The target is cerebellin 20 from Percomorphaceae, and the binder is a nanobody.

Target sequence: CLMDQASCGCCLMQQQIHRMKEFFNMSLNELEKELTKTKTVLNNVRSRSAFSVALTSQSKLECFGPHRDDKLIRYKHVFINLGEGYNVDTGIFSAPRSGVYSLAVTVYSDSGSPGNTLAACVGLLVNGLVVAGSREKNMQDQEDSATIVMAIHLKAGDKVAVNLPIGCFLCDDSSHYNTFTGFLLYATD
Starting binder sequence: QVQLAETGGGLVQPGGARTLSCAASESISSLLIMGWYRQAPGKPRELVAEIFVNGITNYGDSLKGRFTISRDNAANTVNLQMNNLAPEDTALYYCNAWNVVNYVGQEYWGQGTQVTVSS

A model of the two together, with the target as the first chain:
Amino acid sequence: CLMDQASCGCCLMQQQIHRMKEFFNMSLNELEKELTKTKTVLNNVRSRSAFSVALTSQSKLECFGPHRDDKLIRYKHVFINLGEGYNVDTGIFSAPRSGVYSLAVTVYSDSGSPGNTLAACVGLLVNGLVVAGSREKNMQDQEDSATIVMAIHLKAGDKVAVNLPIGCFLCDDSSHYNTFTGFLLYATD
Amino acid sequence: QVQLAETGGGLVQPGGARTLSCAASESISSLLIMGWYRQAPGKPRELVAEIFVNGITNYGDSLKGRFTISRDNAANTVNLQMNNLAPEDTALYYCNAWNVVNYVGQEYWGQGTQVTVSS
């Protein structure tokens, strides 16, 4: 292409090249925006929180409780702990993101002997406050189970745990009758 | 709202035996912990025995295995069998119970029954 400004053929080619450059720049900017958006969505999917834990891994039946005071239940057997929100040493789930979580607690107990009363009672705690619980007074059965299932909004940093009230007890073995499960349904942050 | 009533106190000679009984206004199968405490004059109240709803028992350290706690579901009572009583066992004996109401522990006490071991 000659640098002669009077040449209409060369001017038209330079004009078309400029329009192509602008088009490519706009397209690259749109692709970068879409790539960033896709990376954000992918990171959100990878950072999803989910845990599922059971009371014990032991093959023989063991009981947790009864105690003279309230105790947080430490679920020792981990099925999943994505995002590492559940702490096996404390029994506390810390919500990593604000969002709607599905929480479930299944309890089971065994009175051990005829004539003993079954007391499989728990409370689901959020930041130390009971939000749901089982009220099982079963004088007719030697074994019983109950389930708490709820969806609840949690803020990032909220603590969720399961409380065993004074005098209550849970029994389990490698059948994993007692479980605590939670997962993020969707974030709201 | 649970009322506890103790019976069986009184005067006992050294080496004697006595059974204390605690009746509850509600079924004792709904009371997660029941037990007996005692308080001698000038001393703090101390645990004598307790029994959990699942049958597990605990005893105070100073009792030397002389006392036995049991539940009698048919009579709706918790009983304390005291054997080989000594003057140091002289105290006011209280029945104690716990249940859980609205996920909160509630504690109940009886009026107490006096056991006196005189030489």

Residues are numbered sequentially along each chain as shown, not by an antibody scheme. Every structure and outcome here is computed: the changes in binding are predictions, and none has been measured.

## Variant 1: F52Y/V53F

Problem: Both substitutions fall in CDR2. In the starting design, the first working design, F52 lies against P66, H67, R68 and G167 of the target. V53 packs on the target's T117 and pairs with it backbone to backbone. What happens to binding of the target when the binder carries F52Y/V53F?

Solution: Binding probably stays level, so the working design is unchanged. The binder settles in a different pose. Y52 keeps only P66, while F53 leaves T117 for P66, S111 and F169. The contacts lost and gained may roughly offset each other.

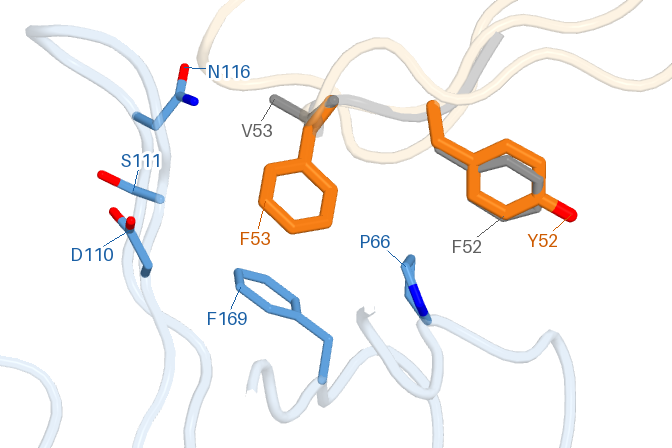
F52Y/V53F with the old binder laid onto the new pose, old side chains gray, new ones orange and target residues blue, including P66, S111, N116 and F169. Dashes in these pictures mark polar contacts in a single prediction; the text counts only contacts that most of the models share.

## Variant 2: N54D/Y103L

Problem: In CDR2, N54 packs on the target's P66 and F169, and its backbone hydrogen-bonds to N116. In CDR3, Y103 rests on the target's V130 and G133. Tighter or looser binding after N54D/Y103L?

Solution: Neither, by prediction; the working design stays. The pose shifts. D54 touches C63 and F169 but loses the N116 bond, and L103 only grazes R135 and I166. V53 and W98 gain contacts while S29 and I33 lose some, which may be why the sum hardly moves.

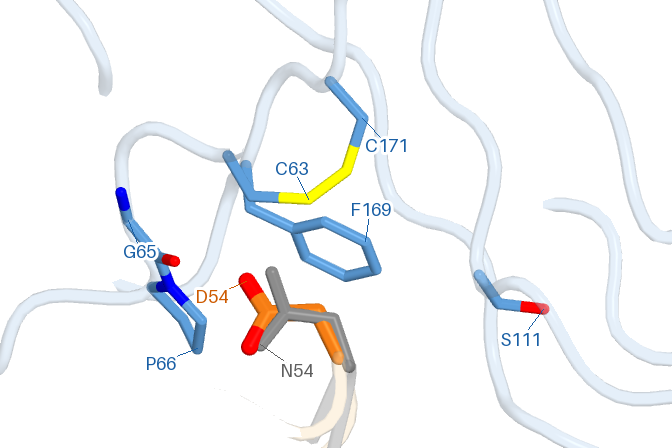
N54D with the old binder laid onto the new pose, near the target's C63, P66, S111 and F169.

## Variant 3: E50G/V53K

Problem: E50, in CDR2, forms a salt bridge with the target's R68. Its neighbour V53 has the T117 contacts described above. Compare the E50G/V53K variant with the working design: which is predicted to bind the target more tightly?

Solution: The working design does, and it is kept. The variant's placement on the target is too uncertain to read new contacts from. Glycine has no side chain with which to answer the charge on R68, a likely part of the loss, though V53K changes at the same time and the two effects cannot be separated.

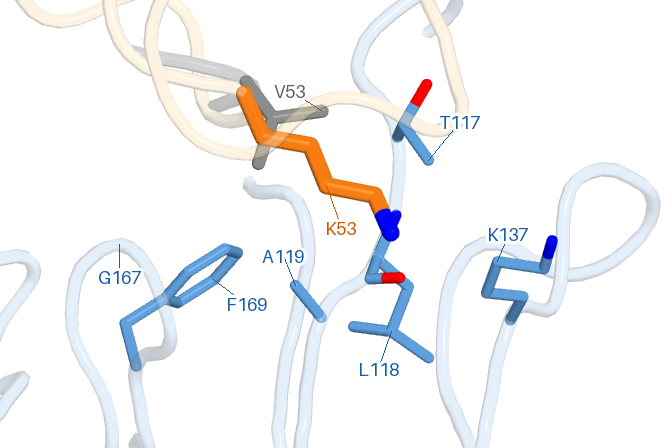
V53K laid onto the earlier design's pose, with the target's T117, K137, G167 and F169 among the residues drawn.

## Variant 4: L32N/Y103R

Problem: L32, in CDR1, packs on the target's G167; Y103, in CDR3, packs on V130 and G133. How would you characterise the predicted impact of L32N/Y103R on the bound state?

Solution: The bound state is destabilised, and the working design stands. No reliable pose emerges, so the fate of either contact is unknown. Both substitutions put a more polar or charged side chain where the old one made packing contacts, which may be costly; which of them matters more is open.

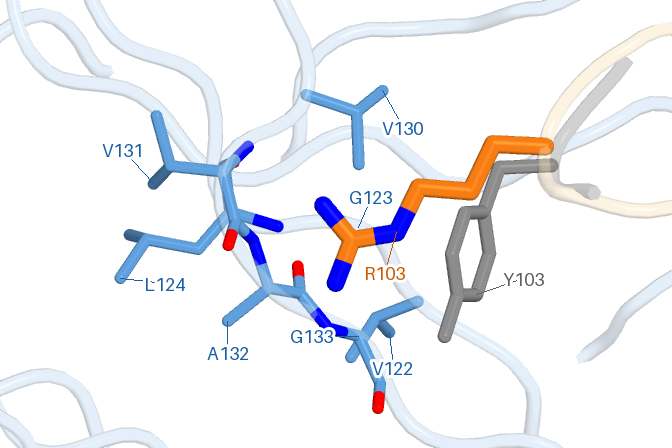
Y103R laid onto the earlier design's pose, beside the target's V122, L124, V130 and G133.

## Variant 5: N54P

Problem: This is a single substitution in CDR2. N54 packs on the target's P66 and F169 and holds N116 through a backbone hydrogen bond. Briefly: N54P and predicted binding?

Solution: Improves it, and N54P is carried forward. P54 keeps P66 and F169 and adds C63, although the N116 bond goes. As the pose shifts, S29 in CDR1 gains hydrogen bonds to the backbone of G115 and T117 and packs on N116, giving up its packing on T117 and M139. A compact, nonpolar proline probably suits the surface formed by C63, P66 and F169.

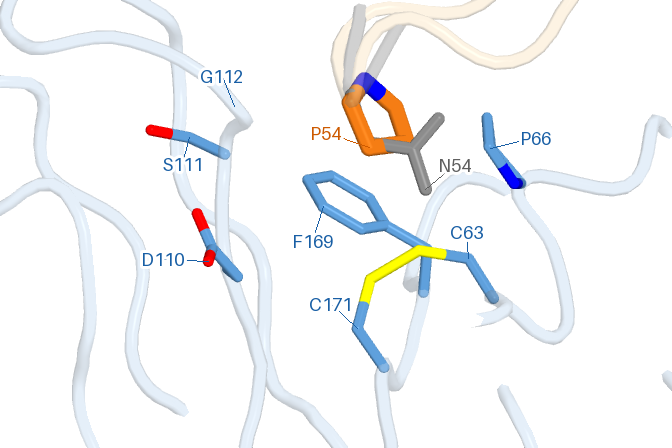
N54P with the old binder laid onto the new pose, near the target's C63, P66, F169 and C171.

## Variant 6: V53I/W98F

Problem: In the new working design, V53 packs on the target's N116 and F169, with a backbone hydrogen bond to N116. W98, in CDR3, covers H67, R68, I166 and G167. What happens to binding of the target when the binder carries V53I/W98F?

Solution: Binding probably improves, and both substitutions are carried forward. I53 keeps the old contacts and adds T117, as its slightly larger side chain might allow. F98 retains only R68 and I166, but N96 now hydrogen-bonds to R68, E107 packs on R68, and L32 reaches P66. The gain belongs to the pair; neither was tried alone.

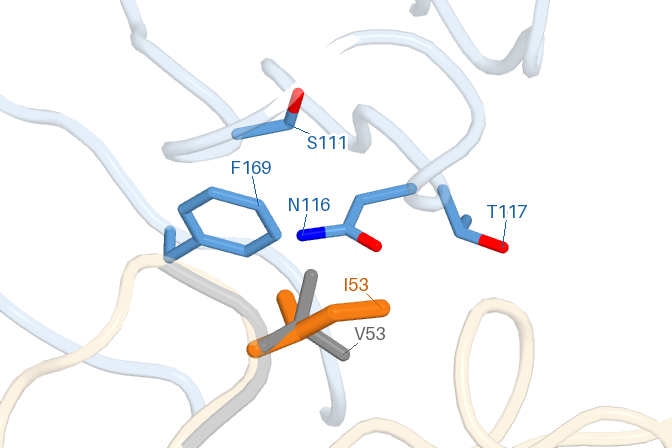
V53I beside the target's S111, N116, T117 and F169.

## Variant 7: L32T/F98L

Problem: L32 now packs on the target's P66 and G167, and F98 on R68 and I166. Tighter or looser binding after L32T/F98L?

Solution: Looser, by a large predicted margin; the working design stays. T32 touches the same two residues, but L98 keeps only I166. E107 also leaves R68, and S29 and P54 each lose a contact, despite small gains by V100 and Y103. Losing the aromatic ring beside R68 may contribute, though L32T cannot be excluded.

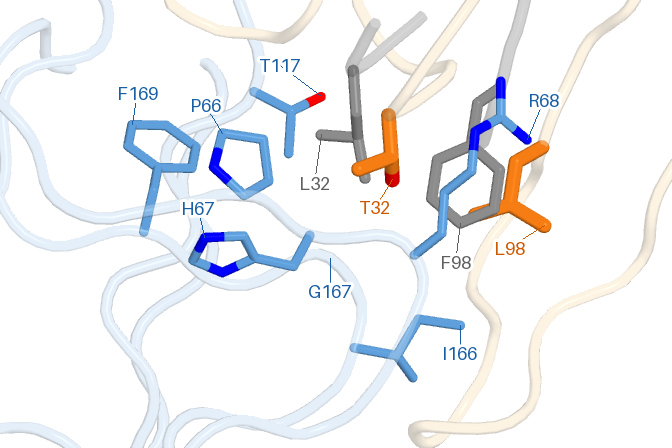
L32T/F98L among the target's P66, R68, I166 and G167.

## Variant 8: I33Y/P54F

Problem: I33, in CDR1, packs on the target's P66 and R68. P54 packs on C63, F169 and C171. Compare the I33Y/P54F variant with the working design: which is predicted to bind the target more tightly?

Solution: The working design, by a wide margin, so it is retained. The variant's pose cannot be trusted, and its contacts stay unknown. Both new side chains are bulky aromatics, and one or both may simply be too large for the space.

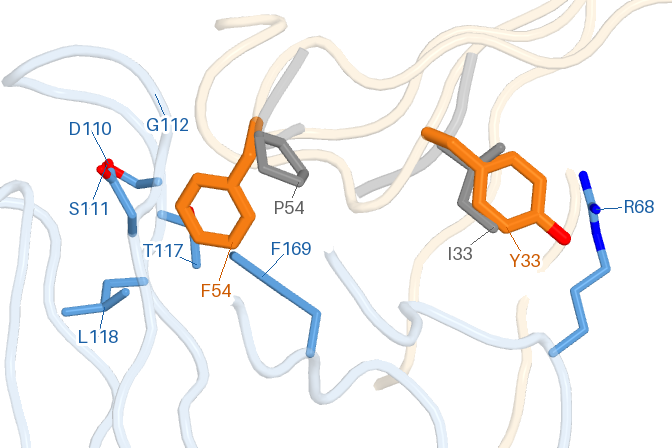
I33Y/P54F laid onto the earlier design's pose, near the target's R68, S111, T117 and F169.

## Variant 9: P54Q/G105Y

Problem: P54 has the same contacts with the target's C63, F169 and C171. G105, in CDR3, only brushes I166. How would you characterise the predicted impact of P54Q/G105Y on the bound state?

Solution: The bound state is strongly destabilised, and the working design is kept. Again the predicted placement is unreliable. Glutamine is polar and flexible where proline was nonpolar and rigid, a plausible cost, but the large tyrosine at 105 could be equally to blame.

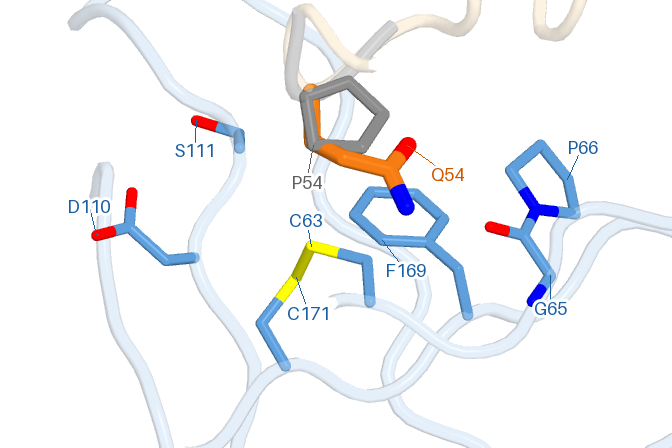
P54Q laid onto the earlier design's pose, near the target's C63, P66, F169 and C171.

## Variant 10: G105A

Problem: Here G105 changes alone, from its light touch on the target's I166 to a residue one methyl group larger. Briefly: G105A and predicted binding?

Solution: Impairs it, so G105 stays. A105 touches I166 as lightly as before; the one listed loss is E107's packing on the target's R68. The added methyl may disturb the loop that places E107, but the contacts explain little of the result.

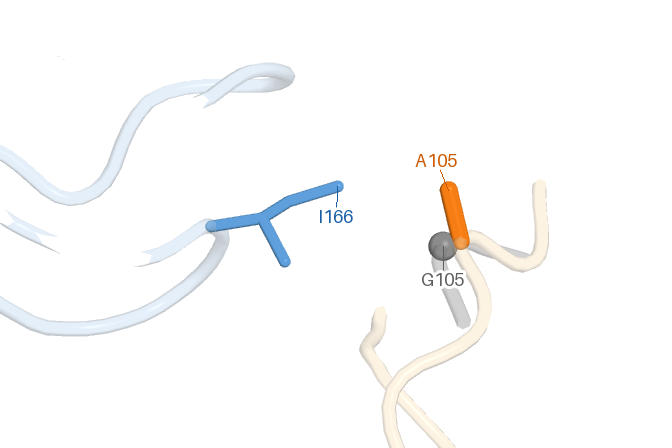
G105A beside the target's I166.

## Variant 11: S30P/I53M

Problem: S30, in CDR1, lightly meets the target's T117 and M139. I53 packs on N116, T117 and F169 and has its backbone bond to N116. What happens to binding of the target when the binder carries S30P/I53M?

Solution: Binding probably deteriorates, and the working design remains. The pose shifts: P30 has no lasting contact, M53 just reaches S111, and S29 loses its bonds to G115 and T117 and its packing on N116. F52 gains F169. Flexible methionine may hold this site less well than branched isoleucine, though S30P may share the blame.

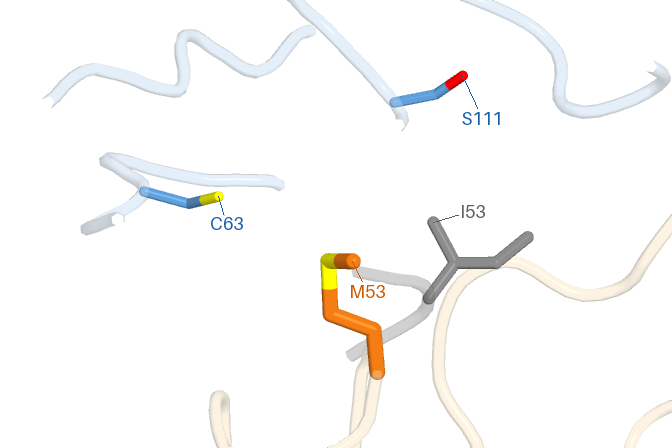
I53M with the old binder laid onto the new pose, near the target's C63 and S111.

## Variant 12: F52K/I56V

Problem: Both positions are in CDR2. F52 now packs only on the target's P66, and I56 packs on C63. Tighter or looser binding after F52K/I56V?

Solution: Tighter, by prediction, and both substitutions are carried forward. K52 still packs on P66 and adds a side-chain hydrogen bond to its backbone, which probably helps. V56 barely meets C63, I53 loses its backbone bond to N116, and P54 loses C171. The pair earns the credit jointly.

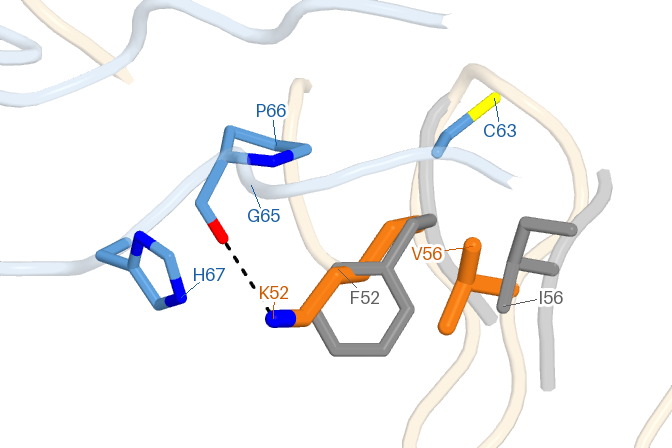
F52K/I56V near the target's C63, G65, P66 and H67.

## Variant 13: L32I/K52R

Problem: L32 packs on the target's P66 and G167; K52 packs on P66 and hydrogen-bonds to its backbone. Compare the L32I/K52R variant with the working design: which is predicted to bind the target more tightly?

Solution: The working design does, and it is unchanged. I32 keeps both of its neighbours. R52 still packs on P66 but loses the hydrogen bond, so matching lysine's positive charge does not seem to be enough. L32I may also contribute.

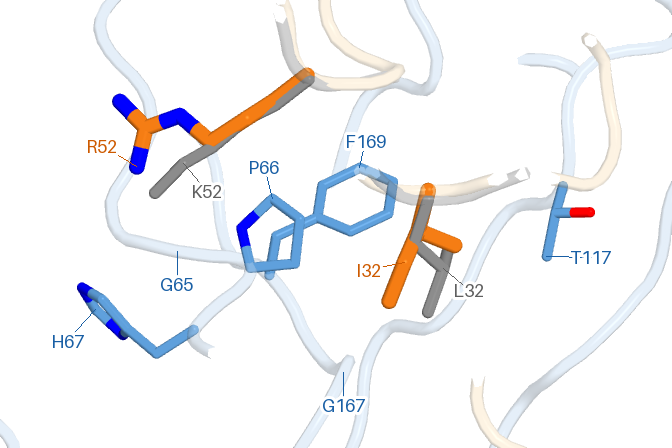
L32I/K52R near the target's P66, H67, G167 and F169.

## Variant 14: I33A/P54Y

Problem: I33 packs on the target's P66 and R68, and P54 on C63, P66 and F169. How would you characterise the predicted impact of I33A/P54Y on the bound state?

Solution: The bound state is greatly destabilised; the working design stays. A33 barely reaches R68. Y54 touches C63, S111, F169 and C171 but not P66, and S29 and I53 lose contacts around N116 and T117. Even with more neighbours, the larger Y54 may displace the residues beside it, while A33 leaves less to pack.

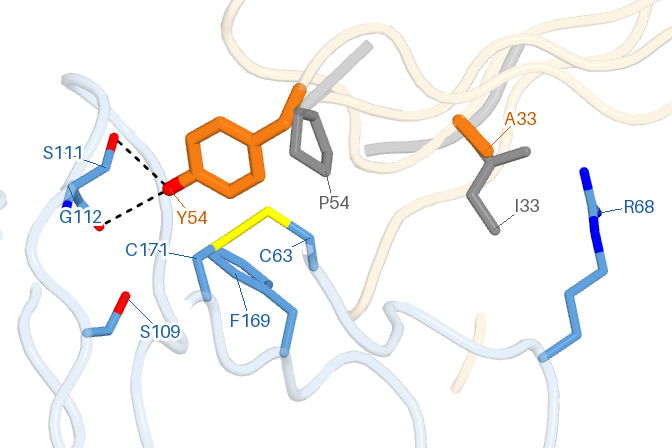
I33A/P54Y with the old binder laid onto the new pose, near the target's C63, R68, S111 and F169.

## Variant 15: K52R/I53F

Problem: K52 has its packing and hydrogen bond at the target's P66, and I53 packs on S111, N116, T117 and F169. Briefly: K52R/I53F and predicted binding?

Solution: Impairs it severely, so the working design stands. R52 again packs on P66 without the hydrogen bond. F53 keeps only F169, S29 loses N116 and its backbone pairing with T117, and P54 loses F169. The bulky, flat ring at 53 probably fits less well than isoleucine, with K52R a possible second cost.

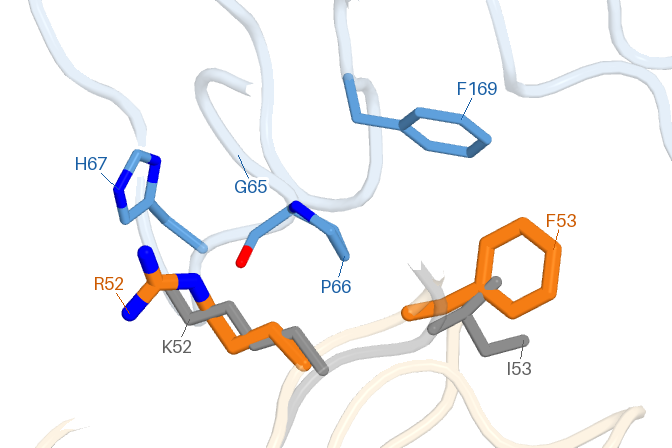
K52R/I53F with the old binder laid onto the new pose, near the target's P66, H67 and F169.

## The design that remains

The best design overall is the one carrying F52K, V53I, N54P, I56V and W98F. It is predicted to bind far better than the start, with moderate confidence in its interface.

Final binder sequence: QVQLAETGGGLVQPGGARTLSCAASESISSLLIMGWYRQAPGKPRELVAEIKIPGVTNYGDSLKGRFTISRDNAANTVNLQMNNLAPEDTALYYCNAFNVVNYVGQEYWGQGTQVTVSS

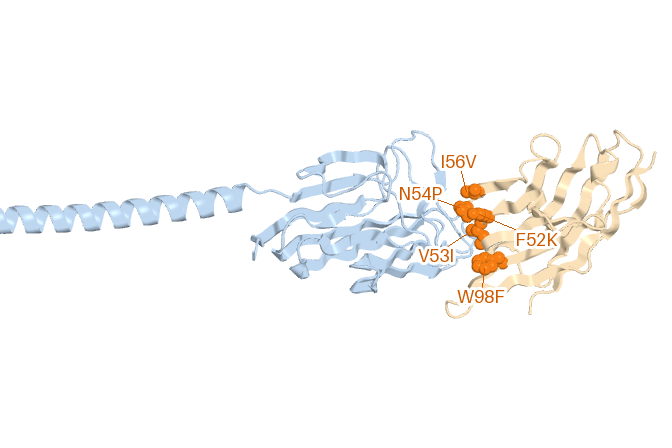
The whole final complex, target pale blue and binder pale orange, with the side chains that differ from the start shown as orange spheres.

## What this target wants from a binder

The predictions favor a CDR2 that fits closely against the target's C63, P66, S111, N116, T117 and F169. At 54, compact, nonpolar proline is the clearest choice, since it helped alone; phenylalanine, glutamine and tyrosine all accompanied large losses, each with a second substitution. At 53, isoleucine is favored, while lysine, methionine and, in the later design, phenylalanine came with losses. At 52, lysine that can bond to P66's backbone looks better than arginine.

The target's R68 calls for negative charge: keep E50 and E107, with N96 as a polar partner. Near R68 and I166, phenylalanine at 98 is favored over leucine. In CDR1, keep leucine at 32 and isoleucine at 33, where every replacement tried came with a loss, though never alone. S29 should stay free to bond with G115 and T117.

Keep glycine at 105, where even alanine alone was costly. Avoid arginine at 103; leucine there looked neutral alongside N54D. Valine at 56 is acceptable in the best design, but its own effect is unknown.